# Side-chain swaps in a minibinder against bacterial DNA-deoxyinosine glycosylase

Target, DNA-deoxyinosine glycosylase: MSTVRSFPPLAAPDATRLILGSMPGRRSLAQVQYYAHPHNAFWKIMGDLLGFDPQTAYERRCEALGAARVALWDVMATCIRPSSLDADIVEDSIVPNDLAGFLTGHPQIGAIYFNGAKAEHSFLRHVLPALNDTQRTIPRHRLPSTSPAHAGMRFEDKLARWREALTAGSAG

Starting binder: SFKRELERVLERALDSDPYDIVRELLRILERYLAENGDDPRIRRAVERAIRYARRFLRRGDEETFENAIAAVYDVLDDL

Modelled complex:
């Protein structure tokens, strides 16, 4: 039985934006760190957007997210994943995180961003039915996955899409 | 080494036809099994990558391409 469990959210009380993955990858679970695979683009992208060195210590990177009022979590609390691949997740085994409760506890969150299609699809299937009417109106954006498996898009194009989405309110 | 060979192919993925990239990866993976395949953990990961690579070659869509690439990265993590 290959049950995997995701992490608690990384969130300051005043977070305004929430980024959701599906379930942490194998390296992330082993190191107990969000997006730990060395070829995952997440920290390089966030470092560029928020002005921190992605090579700095994990705790410093997490502090930078909090200071920018960005929260992290995953859609799935637990699932059966026989391999390390999301393609092998047993769909009926998915238990979602309590995102309705989380959004109630973080009322300043005004936008949700999905790190890849699996996160978005899992959210729509497993989370959306539990959201109240106000929570359902929070804008949602799918972003190109930062996983190295998303190999058909150049880093610069991923960065541009992430920058556009995360700064859209600023650009007006 | 097999690890370096796989890495070199992956580095060219954006500049190459996806079918050519996956065919190259498949050849390396099949050679690995012929020459090495003794560690059951690595063998299972390689066999899985071969299955996903062949699925992409049959279907040719973005989803099966990404699954094949993910399976190869899983092999690299075990090597």
């Amino acid at each position: 039985m290959s049950t995997v469990r995701s992490f608690p959210p990384l969130a300051a009380p005043d977070a305004t934006r929430l980024i959701l993955g599906s379930m942490p990858g194998r390296r992330s679970l082993a190191q107990v760190q969000y997006y730990a695979h060395p070829h995952n683009a997440f920290w390089k992208i966030m470092g560029d957007l928020l002005g921190f060195d992605p090579q700095t210590a994990y705790e410093r990177r997490c502090e930078a997210l909090g200071a920018a009022r960005v929260a992290l979590w995953d859609v799935m609390a637990t699932c059966i994943r026989p391999s390390s691949l999301d393609a092998d997740i047993v769909e009926d085994s998915i238990v979602p995180n309590d995102l309705a409760g989380f959004l109630t506890g973080h009322p300043q969150i005004g936008a949700i961003y999905f790190n890849g299609a699996k996160a978005e699809h899992s959210f729509l299937r497993h989370v959306l039915p539990a959201l109240n009417d106000t929570q359902r109106t929070i804008p949602r954006h799918r972003l190109p996955s930062t996983s190295p498996a998303h190999a058909g898009m150049r880093f610069e194009d991923k960065l541009a899409r992430w920058r556009e989405a995360l700064t859209a309110g600023s650009a007006g | 080494s097999f690890k370096r060979e796989l890495e070199r192919v992956l580095e060219r993925a954006l500049d190459s036809d996806p079918y050519d990239i996956v065919r190259e990866l498949l050849r390396i993976l099949e050679r690995y099994l012929a020459e090495n395949g003794d560690d059951p953990r690595i063998r299972r990961a390689v066999e899985r990558a071969i299955r996903y690579a062949r699925r992409f070659l049959r279907r040719g869509d973005e989803e099966t391409f990404e699954n094949a690439i993910a399976a190869v990265y899983d092999v690299l993590d075990d090597l």

All structures and outcomes here are computational, coming from prediction rather than from an assay.

## Variant 1: L14->D + A70->W

Relative to the starting binder, the first reference, L14->D + A70->W weakened the predicted association. The binder's loop residue L14 had rested against target G152, M153 and R154, whereas aspartate reached only R154. On binder helix 4, tryptophan filled out a marginal contact with target L85 and A149, added P148 and hydrogen-bonded to the S84 backbone. Binder R48 lost L85, however, so the bulky ring may have displaced useful packing.

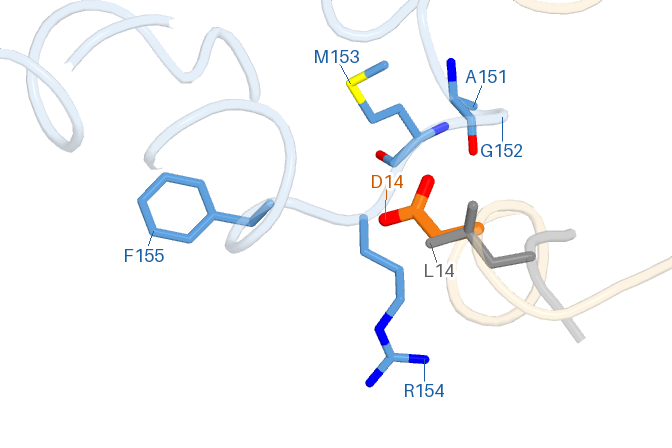
L14->D beside target G152, M153 and R154, with the old side chain gray, the new one orange and target residues blue. Throughout, dashed lines are the polar contacts of just the one model drawn; the text goes by what most predictions agree on, which may be fewer bonds.

## Variant 2: I69->L + Y73->F

The modelled interface after I69->L + Y73->F was less stable. Both swaps were conservative changes on binder helix 4. Leucine kept target A149 but lost A151, while phenylalanine preserved the tyrosine's packing on target H39 and P148. The shape of isoleucine may matter, though the missing tyrosine hydroxyl could also have contributed.

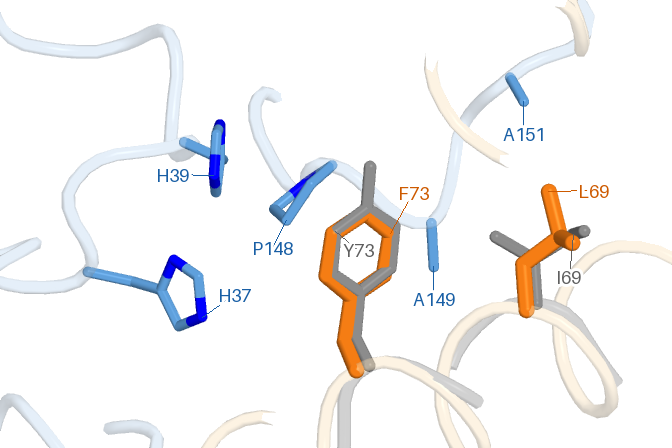
I69->L + Y73->F near target H39, P148, A149 and A151.

## Variant 3: Y73->E + D74->R

With Y73->E + D74->R, the binder was expected to bind far less strongly, and it could not be placed reliably on the target. Binder D74 had formed a salt bridge with target R26, hydrogen-bonded to S84 and touched L85. Arginine there would face a like charge, while glutamate at 73 removed the ring that lay against target H39 and P148. Either could explain the loss.

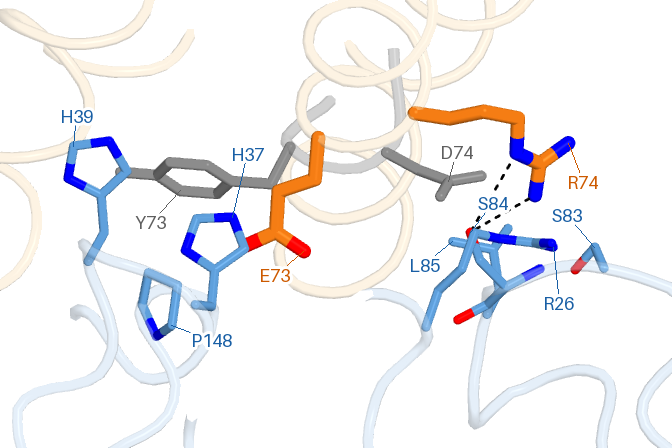
Y73->E + D74->R near target R26, H39, S84, L85 and P148.

## Variant 4: R48->N + E66->L + I69->V

Between R48->N + E66->L + I69->V and the reference, predicted binding favored the reference. On binder helix 3, asparagine traded the arginine's packing on target S83 and L85 for a hydrogen bond to D88. Leucine at 66 still touched target H150 but could not hydrogen-bond to it, and the shorter V69 only grazed A149. The new bond apparently did not repay these losses.

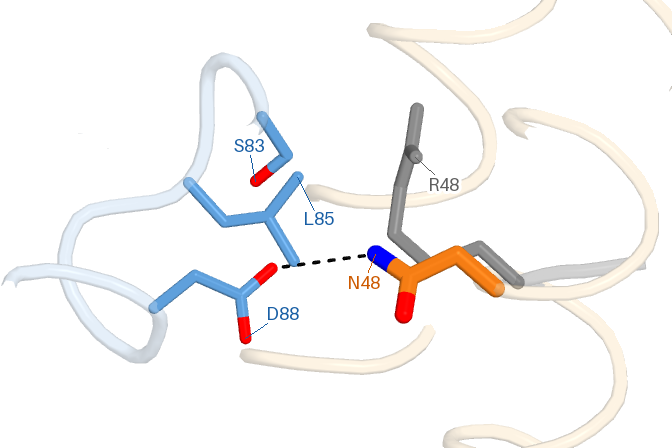
R48->N beside target S83, L85 and D88.

## Variant 5: E62->Q + I69->V + Y73->K

E62->Q + I69->V + Y73->K greatly weakened the computed association, leaving no dependable binding mode. Binder E62 had been peripheral, just brushing target H150. Valine at 69 had still allowed a defined complex in variant 4, so suspicion fell on exchanging the aromatic ring at 73 for a flexible, charged lysine.

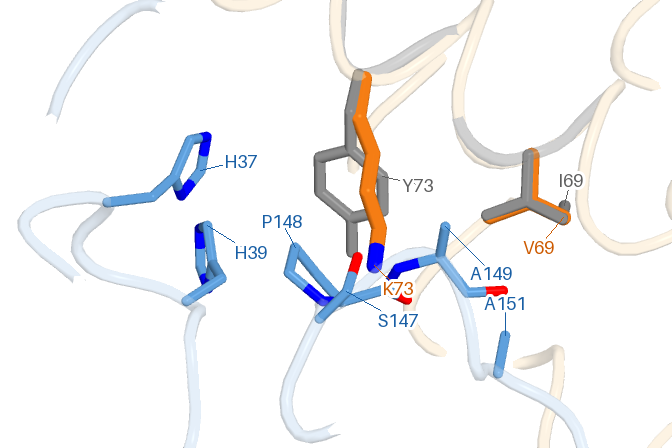
I69->V + Y73->K, superimposed on the reference pose, near target H39, P148, A149 and A151.

## Variant 6: L14->G + R44->E

After L14->G + R44->E, the interface was predicted to be far more stable. Glycine gave up the leucine's packing on target G152, M153 and R154, but its backbone hydrogen-bonded to that of A151, perhaps because the binder loop could settle closer. Binder Y73 also gained target H37.

Position 44, on binder helix 3, had no persistent contact before or after, although an acid might suit the target's R26 and R27 at long range. The two effects could not be separated. This variant became the reference.

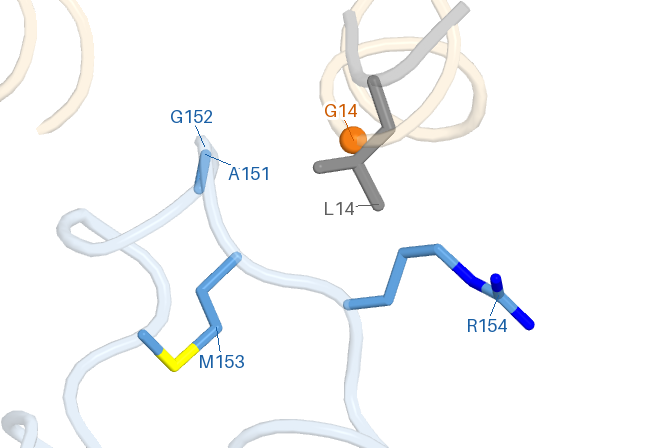
L14->G beside target A151, G152, M153 and R154.

## Variant 7: I42->D + N67->D

Edited by I42->D + N67->D, the binder was expected to bind about as strongly as the reference. Binder position 42 stayed clear of the target, and aspartate at 67, on helix 4, lay against target A87 as asparagine had. Neither new charge found a partner, which fit the tie. The reference was retained.

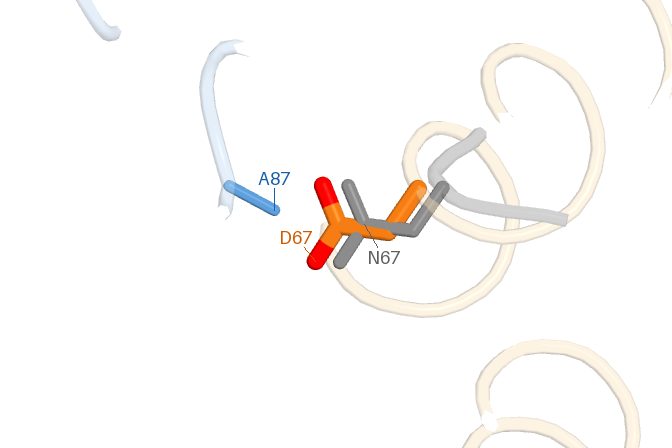
N67->D beside target A87.

## Variant 8: E62->Q + D77->Q

Against E62->Q + D77->Q, the reference held the advantage in predicted binding. Binder position 62 remained at the fringe of target H150. On helix 4, D77 had formed a salt bridge with target R27, whereas glutamine turned to R26, packing and hydrogen-bonding there. A neutral partner was probably a poor substitute for an acid beside these arginines.

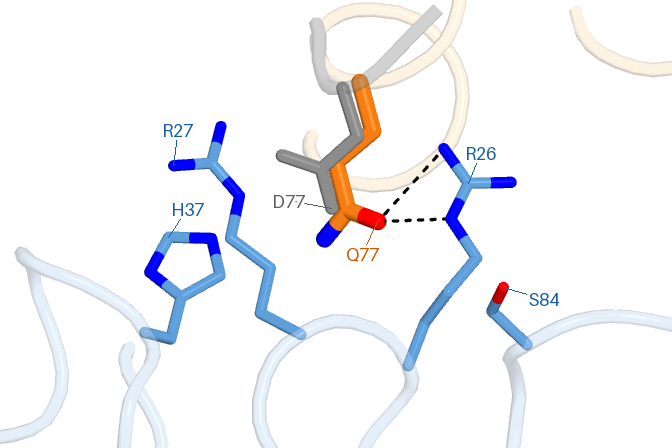
D77->Q near target R26, R27 and H37.

## Variant 9: G14->V + E66->M + N67->D

Relative to the reference, G14->V + E66->M + N67->D strengthened the modelled association. Valine exchanged the backbone bond to target A151 for packing on M153 and R154. Methionine lost the glutamate's hydrogen bond to target H150, but its flexible, nonpolar chain still covered A149 and H150.

Binder D67 kept target A87 and now formed a salt bridge with K118. That bridge was absent with the same swap in variant 7, so it seemed to depend on the surrounding residues. All three swaps were carried into the new reference.

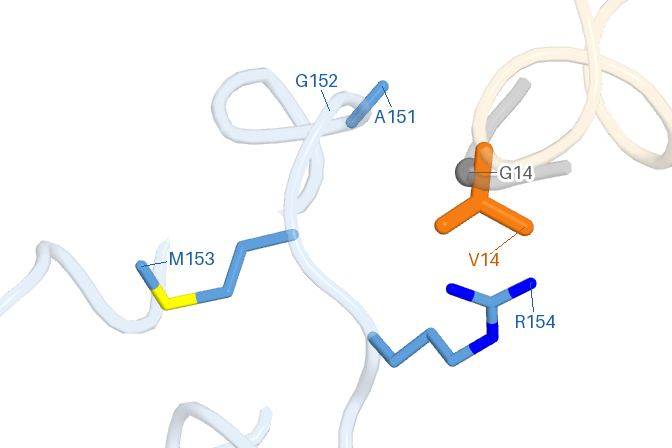
G14->V beside target A151, G152, M153 and R154.

## Variant 10: A13->S + R41->V + D77->N

The computed interface after A13->S + R41->V + D77->N was far less stable. On binder helix 1, serine gained a hydrogen bond to the target A151 backbone, and valine at 41 removed a positive charge near target R26. Both looked helpful. Asparagine at 77, however, lost the salt bridge to target R27 and the hydrogen bond to H37, merely leaning on R26. That was the likeliest cause.

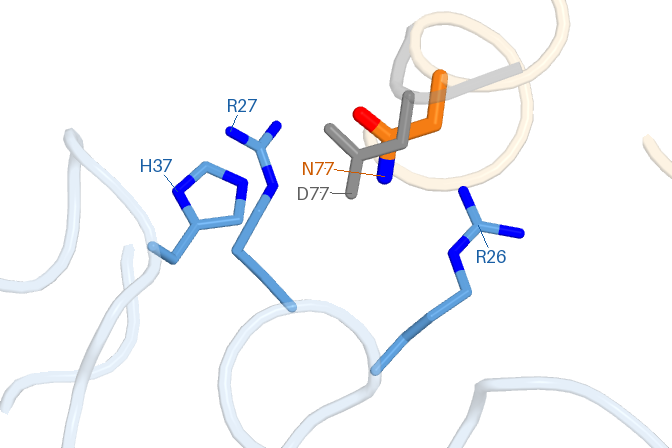
D77->N near target R26, R27 and H37.

## Variant 11: I69->F + D78->E

With I69->F + D78->E, the binder was predicted to bind much less strongly. Phenylalanine still packed against target A149 and A151, and glutamate kept the salt bridge to target R26. The contacts did not explain the drop, though either larger side chain may have disturbed the seating of binder helix 4.

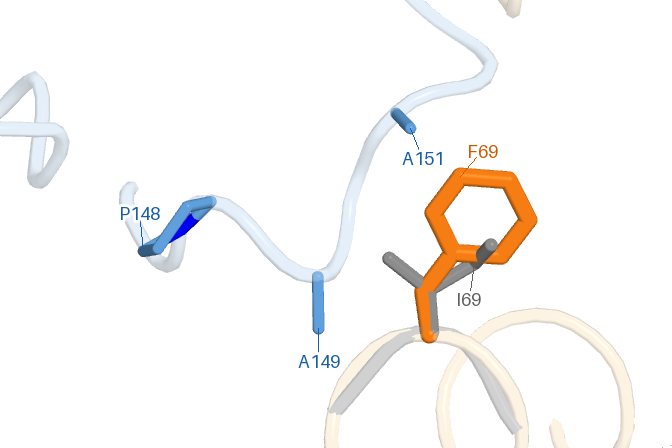
I69->F beside target P148, A149 and A151.

## Variant 12: F65->Y + A70->Q + D77->S

In predicted binding, F65->Y + A70->Q + D77->S fell behind the reference. On binder helix 4, tyrosine loosened the phenylalanine's contact with target A151, while glutamine gained packing on L85. Serine, short and uncharged, lost target R27 and H37 and scarcely reached R26. Binder Y73 also slipped off target H39, suggesting a wider disturbance along the helix.

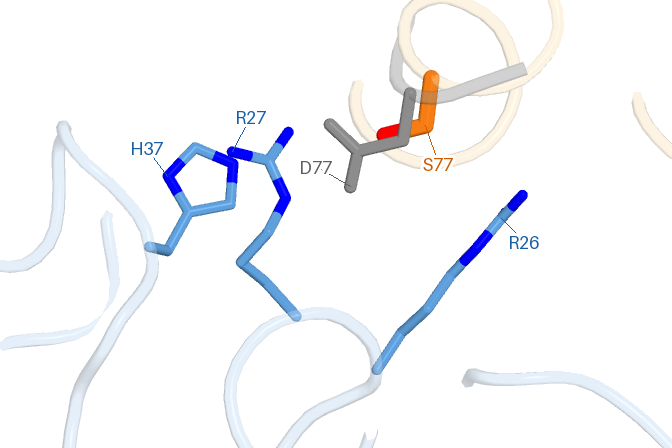
D77->S near target R26, R27 and H37.

## Variant 13: Y52->D + Y73->E

Y52->D + Y73->E sharply weakened the predicted association, and no credible pose emerged. On binder helix 3, Y52 had covered target L85, A87 and D88 and hydrogen-bonded to D88. Aspartate would offer little of that surface and could repel D88. The ring at 73 was gone too, as in the other variants that lacked a reliable pose.

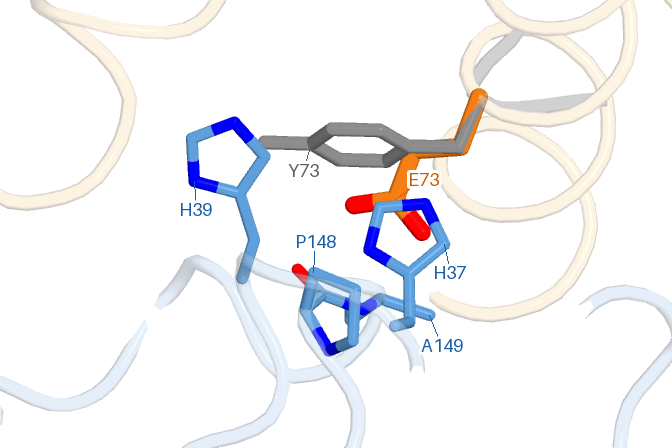
Y73->E, superimposed on the reference pose, near target H37, H39, P148 and A149.

## Variant 14: M66->Y + D78->N

After M66->Y + D78->N, the modelled interface was much less stable. Tyrosine held target H150 but lost A149, and asparagine reduced the salt bridge with target R26 to a glancing contact. Binder F65 and Y73 also lost target A151 and H39, respectively. A rigid ring at 66 may have shifted helix 4 just as its acidic anchor was removed.

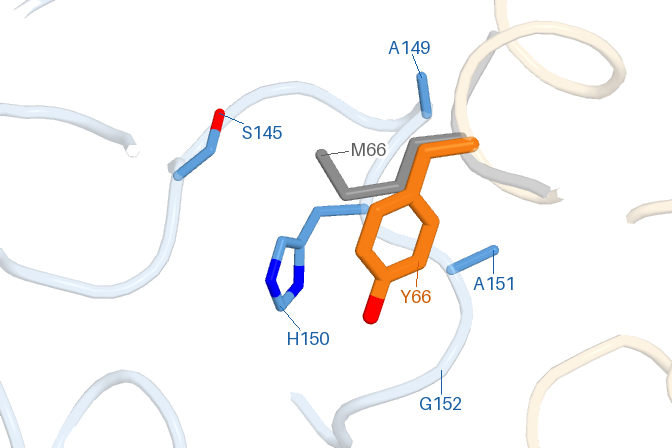
M66->Y near target A149, H150 and A151.

## Variant 15: D67->N + A70->Q

Carrying D67->N + A70->Q, the binder was expected to bind less strongly. Asparagine gave up the salt bridge to target K118 and most of the contact with A87. Glutamine packed more fully than alanine on target L85 and A149, but binder R48 lost L85 and binder D74 lost its bridge to R26. As in variant 1, extra bulk at 70 may have come at its neighbors' expense.

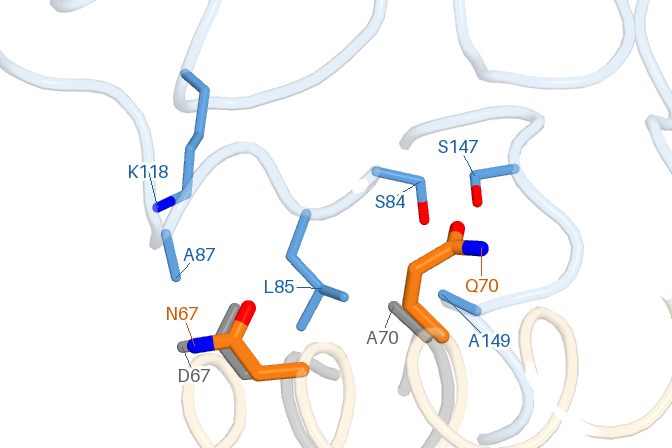
D67->N + A70->Q near target L85, A87, K118 and A149.

## Variant 16: A13->R + E63->R

Between A13->R + E63->R and the reference, computed binding strongly favored the reference. Arginine at 13 packed on target A151 and hydrogen-bonded to the P148 backbone, but binder V14 lost M153. Binder position 63 made no lasting contact in either form. These changes seemed small for such a drop, and the added positive charge may have been unwelcome near the target's basic residues.

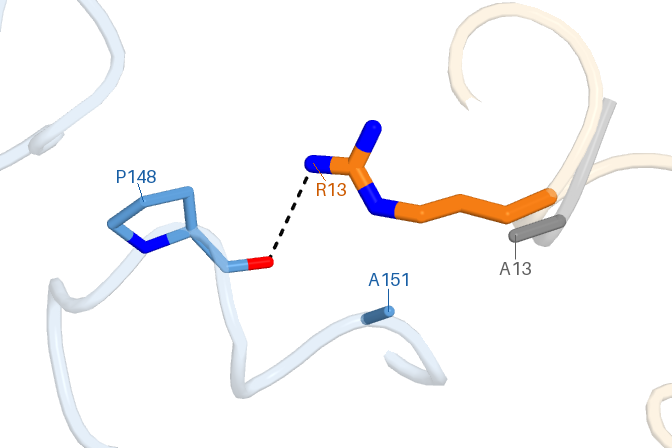
A13->R beside target P148 and A151.

## Variant 17: V14->Q + Y52->K

Relative to the reference, V14->Q + Y52->K weakened the predicted association. Glutamine restored the backbone bond to target A151 and kept R154, but lost M153. Lysine formed a salt bridge with target D88 and kept L85, yet gave up the tyrosine's packing on A87 and D88. The new polar contacts apparently did not make up for the lost packing.

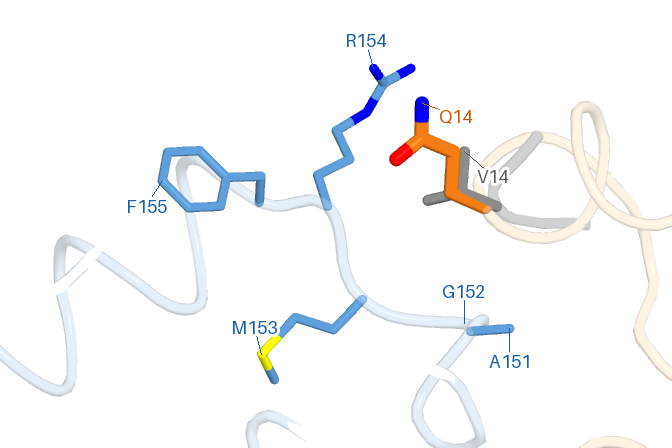
V14->Q beside target A151, M153 and R154.

## The resulting design

The best design was variant 9, which differed from the start by L14->V + R44->E + E66->M + N67->D. It had a confidently modelled interface and was predicted to bind far better than the starting binder.

Final binder: SFKRELERVLERAVDSDPYDIVRELLRILERYLAENGDDPRIREAVERAIRYARRFLRRGDEETFMDAIAAVYDVLDDL

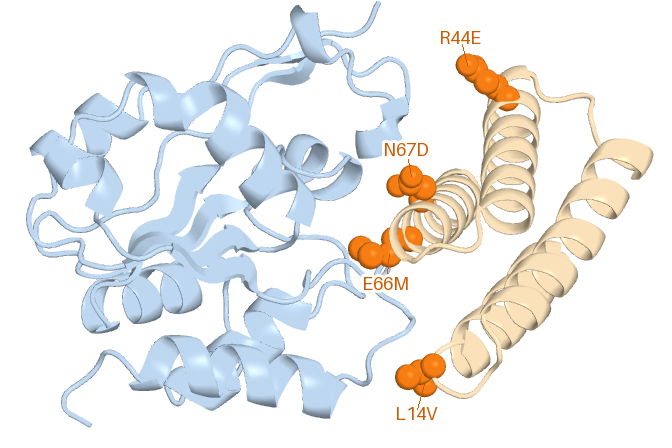
The whole final complex, with the target pale blue, the binder pale orange and side chains that differ from the start as orange spheres.

## What this target wants from a binder

Because swaps were always combined, these preferences are inferences. The predictions favored a binder whose helix 4 carried most of the interface, with aspartates at 74, 77 and 78 facing target R26 and R27. Every variant that neutralized or reversed one of these charges fared worse. Binder D67 added a bridge to target K118 in the final design, and D15 paired with R154 from the outset.

The predictions also favored closely fitted packing: an aromatic ring at binder 73 against target H39 and P148, and F65, M66 and I69 along target A149, H150 and A151. On binder helix 3, R48 and Y52 covered target L85, with the tyrosine also hydrogen-bonding to D88. Glycine and valine at binder 14 each appeared in an improved design, as did the non-contacting E44.

The changes to avoid, by these predictions, were charged replacements for binder Y52 or Y73, reshaping I69, enlarging A70 and adding positive charge. A new hydrogen bond or salt bridge was no assurance of better predicted binding when existing packing or an acidic anchor was lost with it.